# Reading a Binder Interface on uL18, One Mutation at a Time

We begin with two sequences, the target and the binder.

Target, large ribosomal subunit protein uL18 from Candidatus Wolfebacteria: MSKILNKKRDSRKKRVRAKIFGTAQKPRVSVFKSNRNVLIQVIDDDTQKTIISVSKKNIEKSSPKKEEIFEKIGESLAAGLKSKKIGQAVLDRGQYKYHGSIKKIAEAMRKSGIRV

Starting binder, a minibinder of 93 residues: QEFEWDELPSPNIEIYYGDEDDDNFVRLYRNPNGLPSVVFAKDEDTIVNIMASKDEDGKLYVRVEEDGEEVEAIEVADKETALALIKALAEAQ

Predicted structure:
């Protein structure tokens, strides 16, 4: 049993949020963070297919410089969307605020021509 | 049972479980087809997705992804079995 999934009962919080829905022409940009990684998935919820998957860990492996890593993630996402002729997406920030890394990723996508 | 997974969220919501002292959350949701999915960090680096999906032949699978890459796919007979397997796999991480 994972220690992450076996959380202390007295400290565990349940939160509920409205679900964001993506389509092939306006897919959902789903963000999940761990302590040292970020996973971004671009999802078509009609077909349940992940169109593009980018992680901070994988971008760091392919980048000689670590500066502007979140901007590079946004650029990679935009390039993938453009190659599939998709010009827009909806950001699904989940429980995260529109701040820091998430803001940097979204702004980089916009600078690269994606309507987010 | 550590999670109350007996009830799937309605199709229009997501559920998050987490400690007050920890920013890592378990995200539980349903696909538009009603199939369950869960996302969590199993450690500082690795983000796990466990989800039910159908292939092109209509066969139902529980799939495990690590950092967006599939590492396991298990064929199951129905949605109830998929939910039970997802719970077991998530608890085993």

Every structure here, and every effect on binding, is computed by a structure prediction model from how it rates the interface; none of it is measured.

Now look at the site. uL18 is a ribosomal protein, and this face of it is rich in positive charge: target residues Lys13, Lys14, Arg15, Arg17, Lys19, Arg28, Lys33, Arg36 and Lys57 all lie in or near it. Between them is a greasy patch made by target Phe32, Val38 and Leu39. Acidic groups are few, chiefly target Asp45 and Asp92.

The starting binder lays its first strand, residues 13 to 18, along target residues 13 to 17, with backbone hydrogen bonds between the two. Its Ile47 covers the greasy patch, and several of its acids face the target's lysines and arginines.

In each round we change the parent sequence, the best design so far. A variant replaces the parent only if it is predicted to bind better. Try to answer each question before reading on.

## Round 1: F3L with E20N

Is complex formation with the target favoured or disfavoured by F3L together with E20N?

Prediction: Neither; formation is about unaffected, and the parent sequence stays.

Binder Phe3, in the loop before the first strand, lies against target Leu5 and Arg12. Leu3 keeps no steady contact there. Binder residue 20, in the loop after that strand, touches nothing steadily as Glu or as Asn. Perhaps the Phe3 contact contributes little, though the paired mutations can't be judged separately.

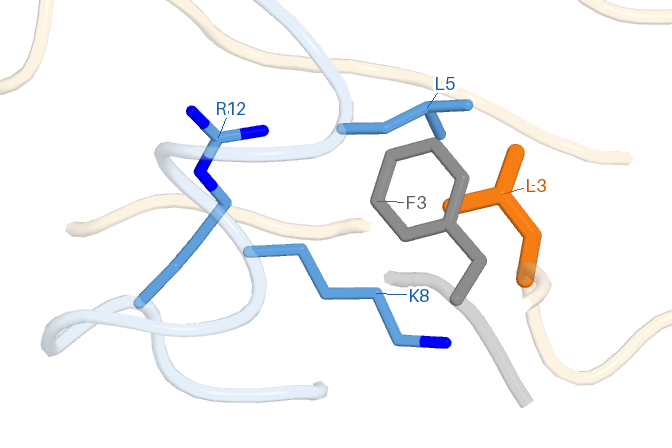
Close-up of F3L with target Leu5, Lys8 and Arg12; the old side chain is gray, the new one orange and the target's residues blue. Throughout, dashed lines are the polar contacts of just the one model drawn; the description keeps to bonds found in a majority of the models.

## Round 2: I47T

Gain, loss or no change from I47T?

Prediction: Loss, and a large one. The parent sequence stays.

Binder Ile47 sits on the fourth strand, against target Phe32, Lys33, Ser34, Asn37, Val38 and Leu39. With Thr47 the model no longer settles on a trustworthy arrangement of the two chains, so there are no new contacts to read. A likely reason is polarity: Thr puts a hydroxyl where Ile offered only hydrocarbon to a greasy patch.

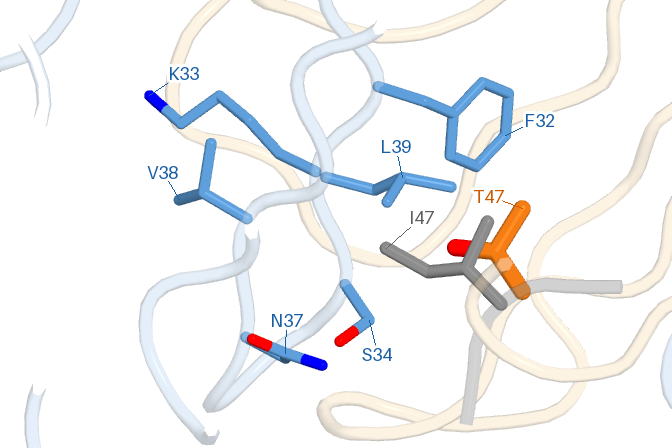
Close-up of I47T, with the variant laid onto the earlier design's pose, and target Phe32, Lys33, Ser34, Asn37, Val38 and Leu39.

## Round 3: Q93S

Is the Q93S variant a stronger binder?

Prediction: No, it binds about as well, so the parent sequence stays.

Gln93 is the binder's last residue, and it only grazes target Ser2. Ser93, which is shorter, has no steady contact at all. Little was there to lose, which probably explains the flat result. Small shifts elsewhere, such as binder Pro32 leaving target Gln48, don't change the overall prediction.

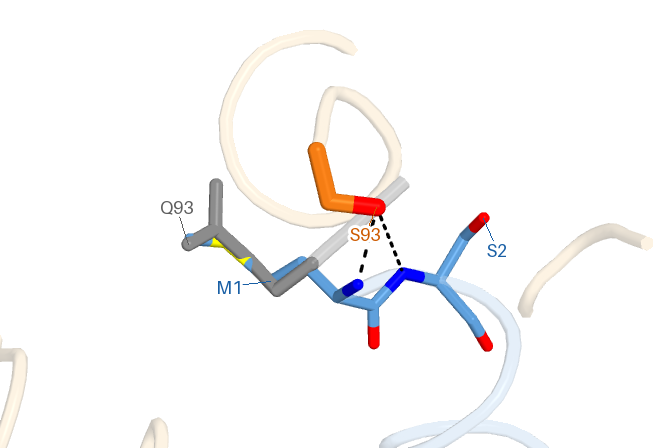
Close-up of Q93S with target Met1 and Ser2.

## Round 4: Y16F

Is the Y16F variant a stronger binder than the parent sequence?

Prediction: No, weaker. The parent sequence stays.

Binder Tyr16, in the middle of the first strand, pairs with target Arg15 through the backbone, and its side chain touches Arg15, Arg17, Gly94 and Gln95. Phe16 keeps the backbone pairing and the contacts with Arg15 and Gln95, but loses Arg17 and Gly94. The two side chains differ only by a hydroxyl, so the polar end of Tyr probably suits these surroundings better than a bare ring. Binder Phe25 also loses its contact with target Gln95.

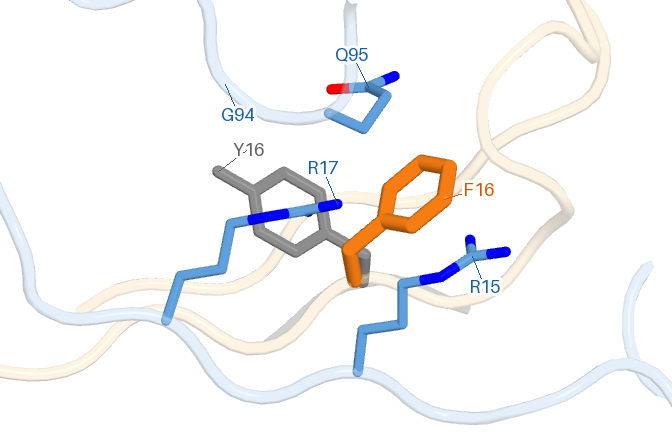
Close-up of Y16F with target Arg15, Arg17, Gly94 and Gln95.

## Round 5: E14K

Is complex formation with the target favoured or disfavoured by E14K?

Prediction: Disfavoured. The parent sequence stays.

Binder Glu14, near the start of the first strand, bonds to target Arg17 through the backbone and lies along target Lys19, with target Asp92 uncomfortably close for an acid. Lys14 keeps the first two contacts and turns the third into a salt bridge with Asp92. That sounds like an improvement, yet the new positive charge also sits near target Arg28. On so basic a surface, the added repulsion may outweigh the one new pairing.

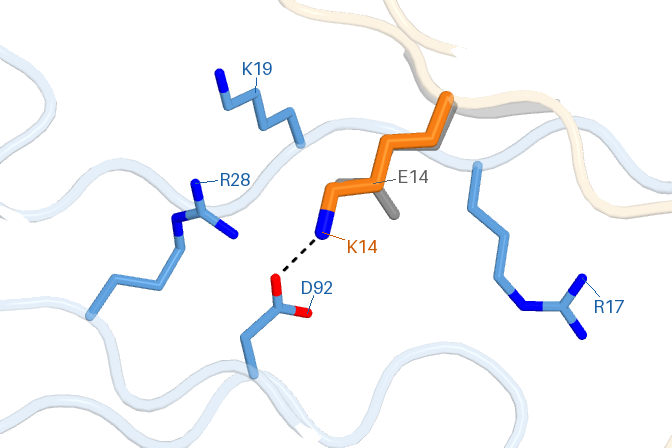
Close-up of E14K with target Arg17, Lys19, Arg28 and Asp92.

## Round 6: P11A with A41M

Gain, loss or no change from P11A together with A41M?

Prediction: Loss. The parent sequence stays.

Binder residue 11, just before the first strand, brushes target Lys19 as Pro and as Ala. Binder residue 41, on the third strand, touches target Ser34 as Ala and as the bulkier Met. The direct contacts therefore don't explain the loss. Nearby, binder Glu44 gives up its backbone hydrogen bond to target Ser34 and its contact with Asn35, while binder Asp23 gains hydrogen bonds to Asn35. Neither mutation can be blamed alone.

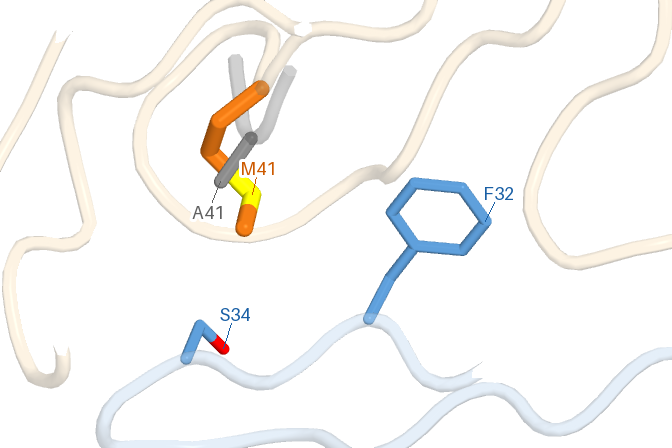
Close-up of A41M with target Phe32 and Ser34.

## Round 7: D67E

Is the D67E variant a stronger binder?

Prediction: No, it's a weaker binder, and the parent sequence stays.

Binder Asp67, in a loop after the fifth strand, hydrogen-bonds to target Asn37 and forms a salt bridge with target Lys57. Glu67 keeps the bond to Asn37 and adds one to Ser55, but the salt bridge from this position is gone. The charge is the same and only the length differs, so the longer side chain probably places its acid less well. Binder Asp45 picks up a salt bridge to Lys57 instead, evidently without making up the difference.

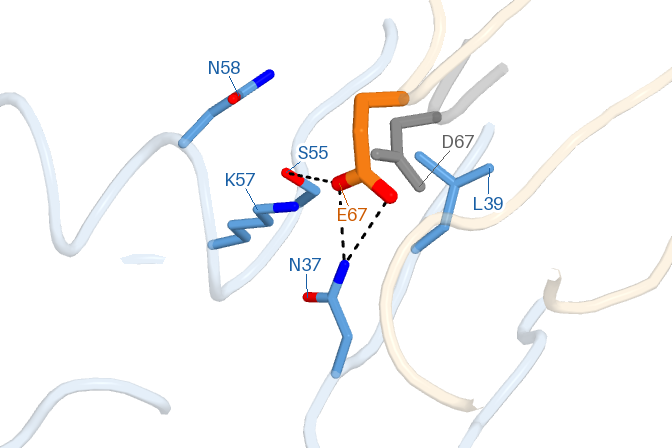
Close-up of D67E with target Asn37, Leu39, Ser55, Lys57 and Asn58.

## Round 8: G18Y with E44D

Is the variant carrying G18Y and E44D a stronger binder than the parent sequence?

Prediction: Yes, stronger. Both mutations are carried forward in a new parent sequence.

Binder Gly18, at the end of the first strand, has only a backbone pairing with target Lys13. Tyr18 keeps it and lays a side chain against target Lys13, Arg15 and Gln95. Binder residue 44, in the loop before the fourth strand, trades a salt bridge with target Arg36 for a hydrogen bond to target Asn35. The new aromatic surface at 18 may well help, but the mutations came together, so the credit is shared.

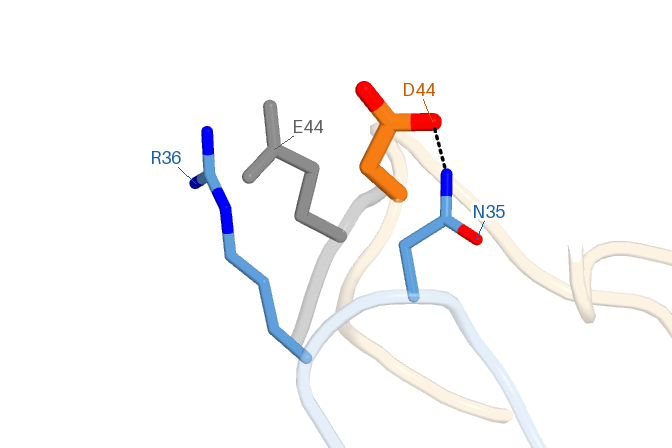
Close-up of E44D with target Asn35 and Arg36.

## Round 9: V48I

Is complex formation with the target favoured or disfavoured by V48I?

Prediction: Neither; formation is about unaffected, and the parent sequence stays.

Binder residue 48 is next to the crucial Ile47 on the fourth strand, but has no steady contact with the target as Val or as Ile. Both are greasy, and they differ by a single carbon. A mild change away from the interface would be expected to matter little.

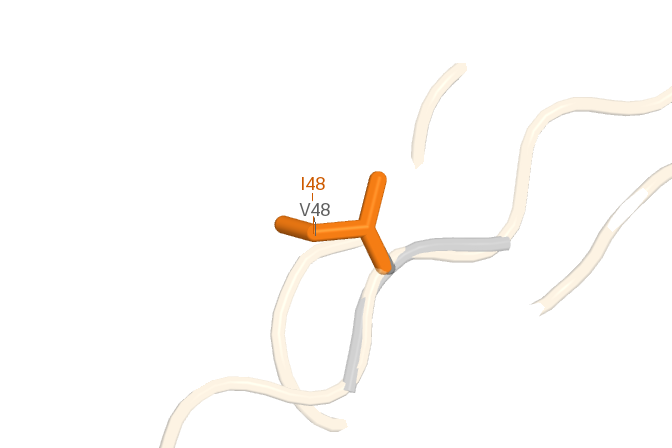
Close-up of V48I, with no target residue close enough to be drawn.

## Round 10: V39T

Gain, loss or no change from V39T?

Prediction: Loss. The parent sequence stays.

Binder Val39, on the third strand, rests against target Phe32, and so does Thr39. The partner is the same but the chemistry isn't: Thr is about the size of Val and carries a hydroxyl. Polarity against an aromatic ring is thus the likely cost. Binder Tyr16 also loses its contact with target Arg15.

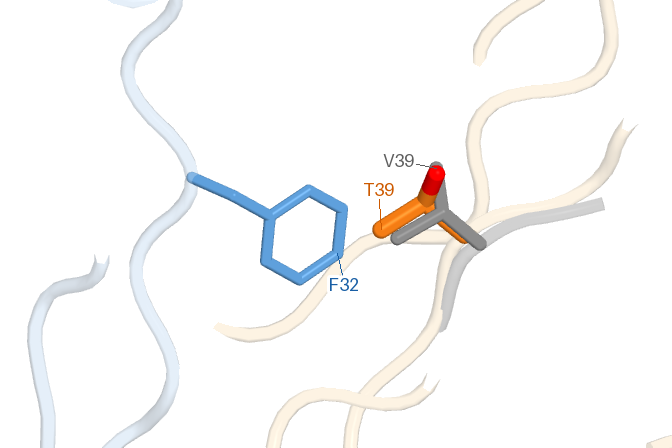
Close-up of V39T with target Phe32.

## Round 11: E14D with D23G

Is the variant carrying E14D and D23G a stronger binder?

Prediction: No, it binds about as well, so the parent sequence stays.

At binder position 14, Asp keeps the backbone pairing with target Arg17 and forms a salt bridge with target Lys19. At binder position 23, in the loop before the second strand, Gly gives up a salt bridge with target Lys33 and a backbone bond to target Tyr96, keeping only the backbone bond to Asn35. A gain at one position may be offsetting a loss at the other, but this round can't show it.

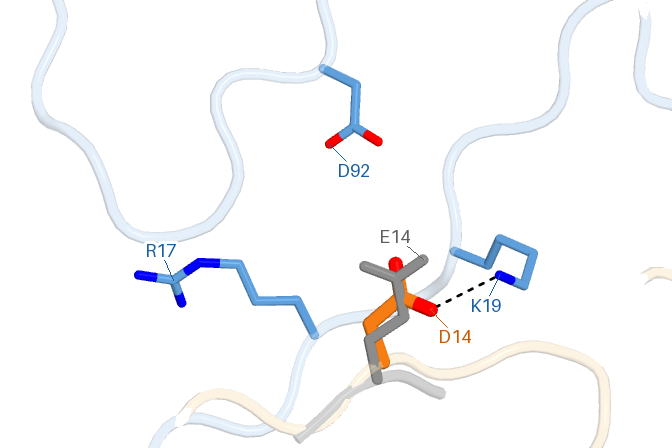
Close-up of E14D with target Arg17, Lys19 and Asp92.

## Round 12: Y29R

Is the Y29R variant a stronger binder than the parent sequence?

Prediction: Yes, stronger. Y29R is carried forward in a new parent sequence.

Binder Tyr29, on the second strand, has no steady contact with the target. Arg29 lies along target Lys19, hydrogen-bonds to the backbone of target Ile20 and forms a salt bridge with target Asp45. It also sits near the like charges of Lys19 and Arg28. Pairing with one of the site's few acids probably pays for that crowding. There is a trade elsewhere: binder Glu20 loses a salt bridge with target Lys13, while binder Asp22 gains one with Lys33.

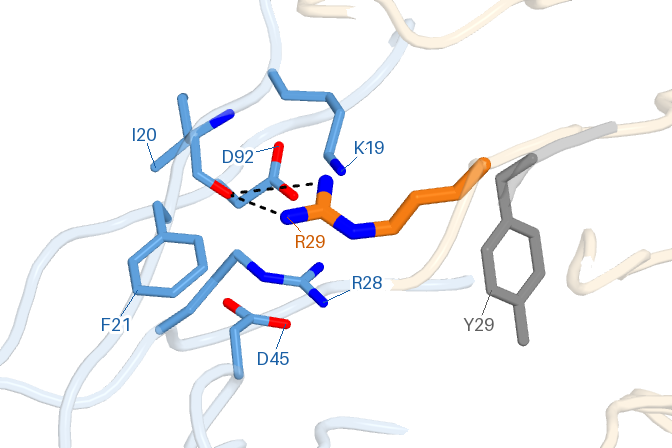
Close-up of Y29R with target Lys19, Ile20, Phe21, Arg28, Asp45 and Asp92.

## Round 13: D45E

Is complex formation with the target favoured or disfavoured by D45E?

Prediction: Disfavoured. The parent sequence stays.

Binder Asp45, at the start of the fourth strand, has a backbone hydrogen bond to target Ser34, a contact with Arg36 and a salt bridge with Lys57. Glu45 shows all three as well, so its own contacts don't explain the loss. Around it, binder Tyr16 leaves target Arg15, and binder Pro32 swaps target Gln48 for Phe21.

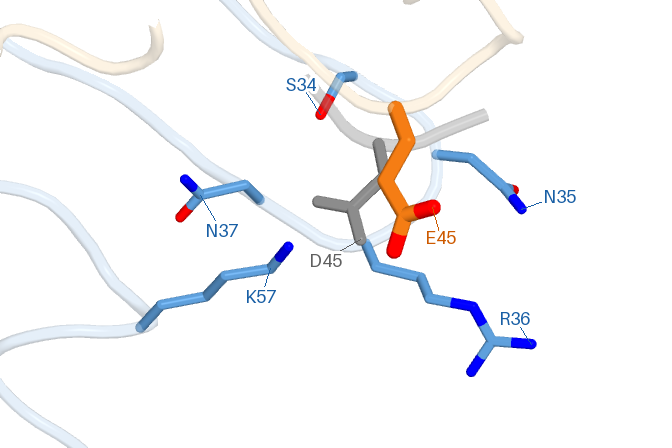
Close-up of D45E with target Ser34, Asn35, Arg36, Asn37 and Lys57.

## Round 14: I47F

Gain, loss or no change from I47F?

Prediction: No change to speak of. The parent sequence stays.

We are back at the greasy patch. In the current parent, binder Ile47 touches target Phe32, Lys33, Ser34 and Leu39. Phe47 keeps all of these and adds Asn37 and Val38. Both side chains are large and hydrophobic, which probably explains why the patch accepts either. The extra contacts bring no predicted benefit, and some backbone bonds nearby, from binder Asp44 and Asp45, are lost.

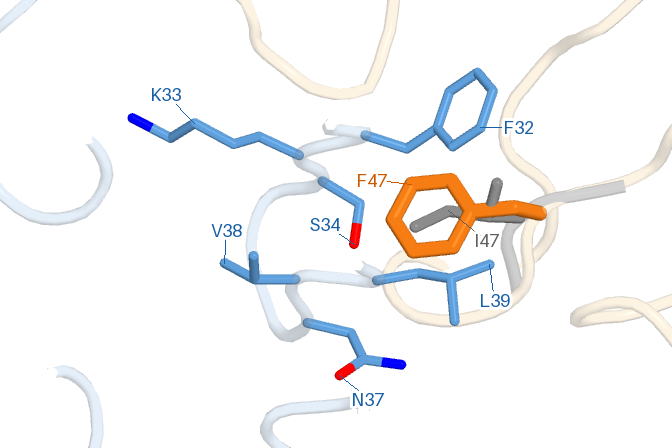
Close-up of I47F with target Phe32, Lys33, Ser34, Asn37, Val38 and Leu39.

## Round 15: E14D

Is the E14D variant a stronger binder?

Prediction: Yes, stronger. E14D is carried forward in a new parent sequence.

This mutation now stands alone, on a parent that carries Arg29. Binder Glu14 has its backbone pairing with target Arg17 but no steady contact with Lys19. Asp14 keeps the pairing and does touch Lys19, though it remains near target Asp92. The shorter acid may simply fit better beside that lysine. Binder Tyr18 also gains a hydrogen bond to target Arg15, while binder Asp19 loses one to Ser11.

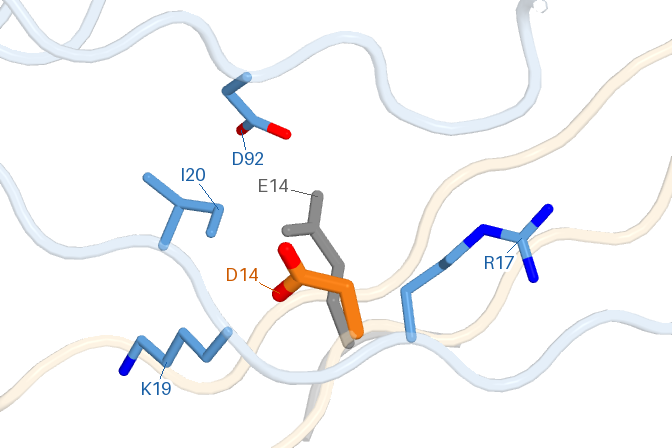
Close-up of E14D with target Arg17, Lys19, Ile20 and Asp92.

## Round 16: D67S

Is the D67S variant a stronger binder than the parent sequence?

Prediction: No, weaker. The parent sequence stays.

In this parent, binder Asp67 holds target Asn37 with a hydrogen bond. Ser67 only skims Asn37, Leu39 and Ser53. It is smaller and uncharged, so it probably offers less both to Asn37 and to the basic surroundings. New backbone bonds from binder Asp44 and Asp45 don't rescue the prediction.

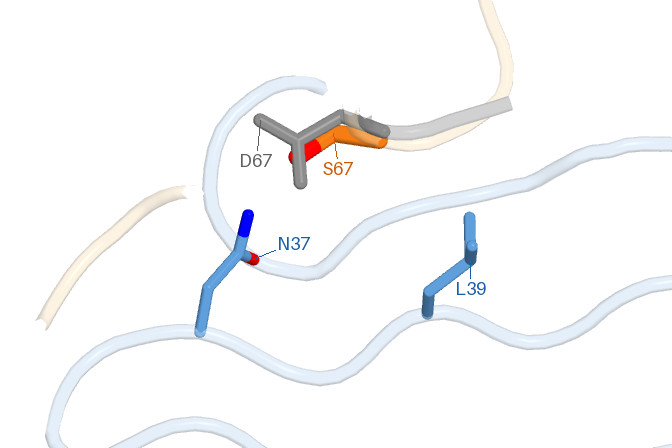
Close-up of D67S with target Asn37 and Leu39.

## Round 17: R27K

Is complex formation with the target favoured or disfavoured by R27K?

Prediction: Disfavoured. The parent sequence stays.

Binder Arg27, on the second strand, lies against target Phe32, close to the like charge of Arg28. Lys27 does the same and even gains a salt bridge with target Asp92. By contacts alone we would expect a gain, so they leave this loss unexplained.

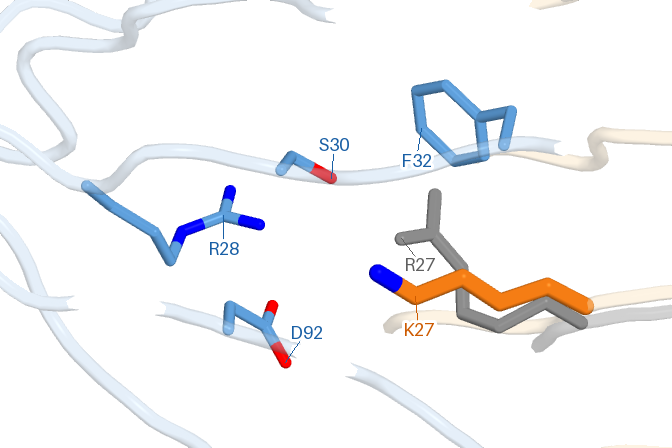
Close-up of R27K with target Arg28, Ser30, Phe32 and Asp92.

## The final design

The best design is the parent sequence left standing after the last round. It differs from the start by E14D, G18Y, Y29R and E44D, and is predicted to bind far better than the start.

Final binder: QEFEWDELPSPNIDIYYYDEDDDNFVRLRRNPNGLPSVVFAKDDDTIVNIMASKDEDGKLYVRVEEDGEEVEAIEVADKETALALIKALAEAQ

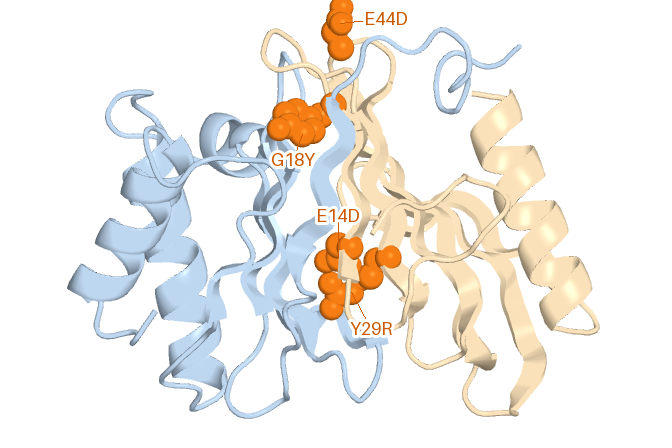
The whole final complex, with the target pale blue, the binder pale orange and the side chains that differ from the start as orange spheres.

## What this target wants from a binder

What do the predictions favor? First, a large hydrophobic side chain at binder position 47, over target Phe32, Val38 and Leu39. Ile and Phe serve about equally; Thr is the costliest change we saw. Position 39, also against Phe32, favors Val over Thr.

Second, a first strand that pairs with target residues 13 to 17 and carries useful side chains. Tyr is favored over Phe at 16. Tyr at 18 appears helpful, though it arrived together with E44D. At 14, a short acid near target Lys19 is favored: Asp improves on Glu when tested alone, and Lys is worse.

Third, acids of the right length facing the basic surface. Asp is favored over Glu at 45 and 67, and over Ser at 67. Asp at 44 came in with a better design but was never isolated.

Fourth, positive charge only in chosen places. Arg at 29 is favored, where it can reach target Asp45. Arg is also favored over Lys at 27, for reasons the contacts don't reveal.

What should be avoided? Polar groups against the greasy patch, a lysine at 14, and the assumption that a new salt bridge guarantees a gain: E14K and R27K each form one with target Asp92, and both are predicted to be weaker.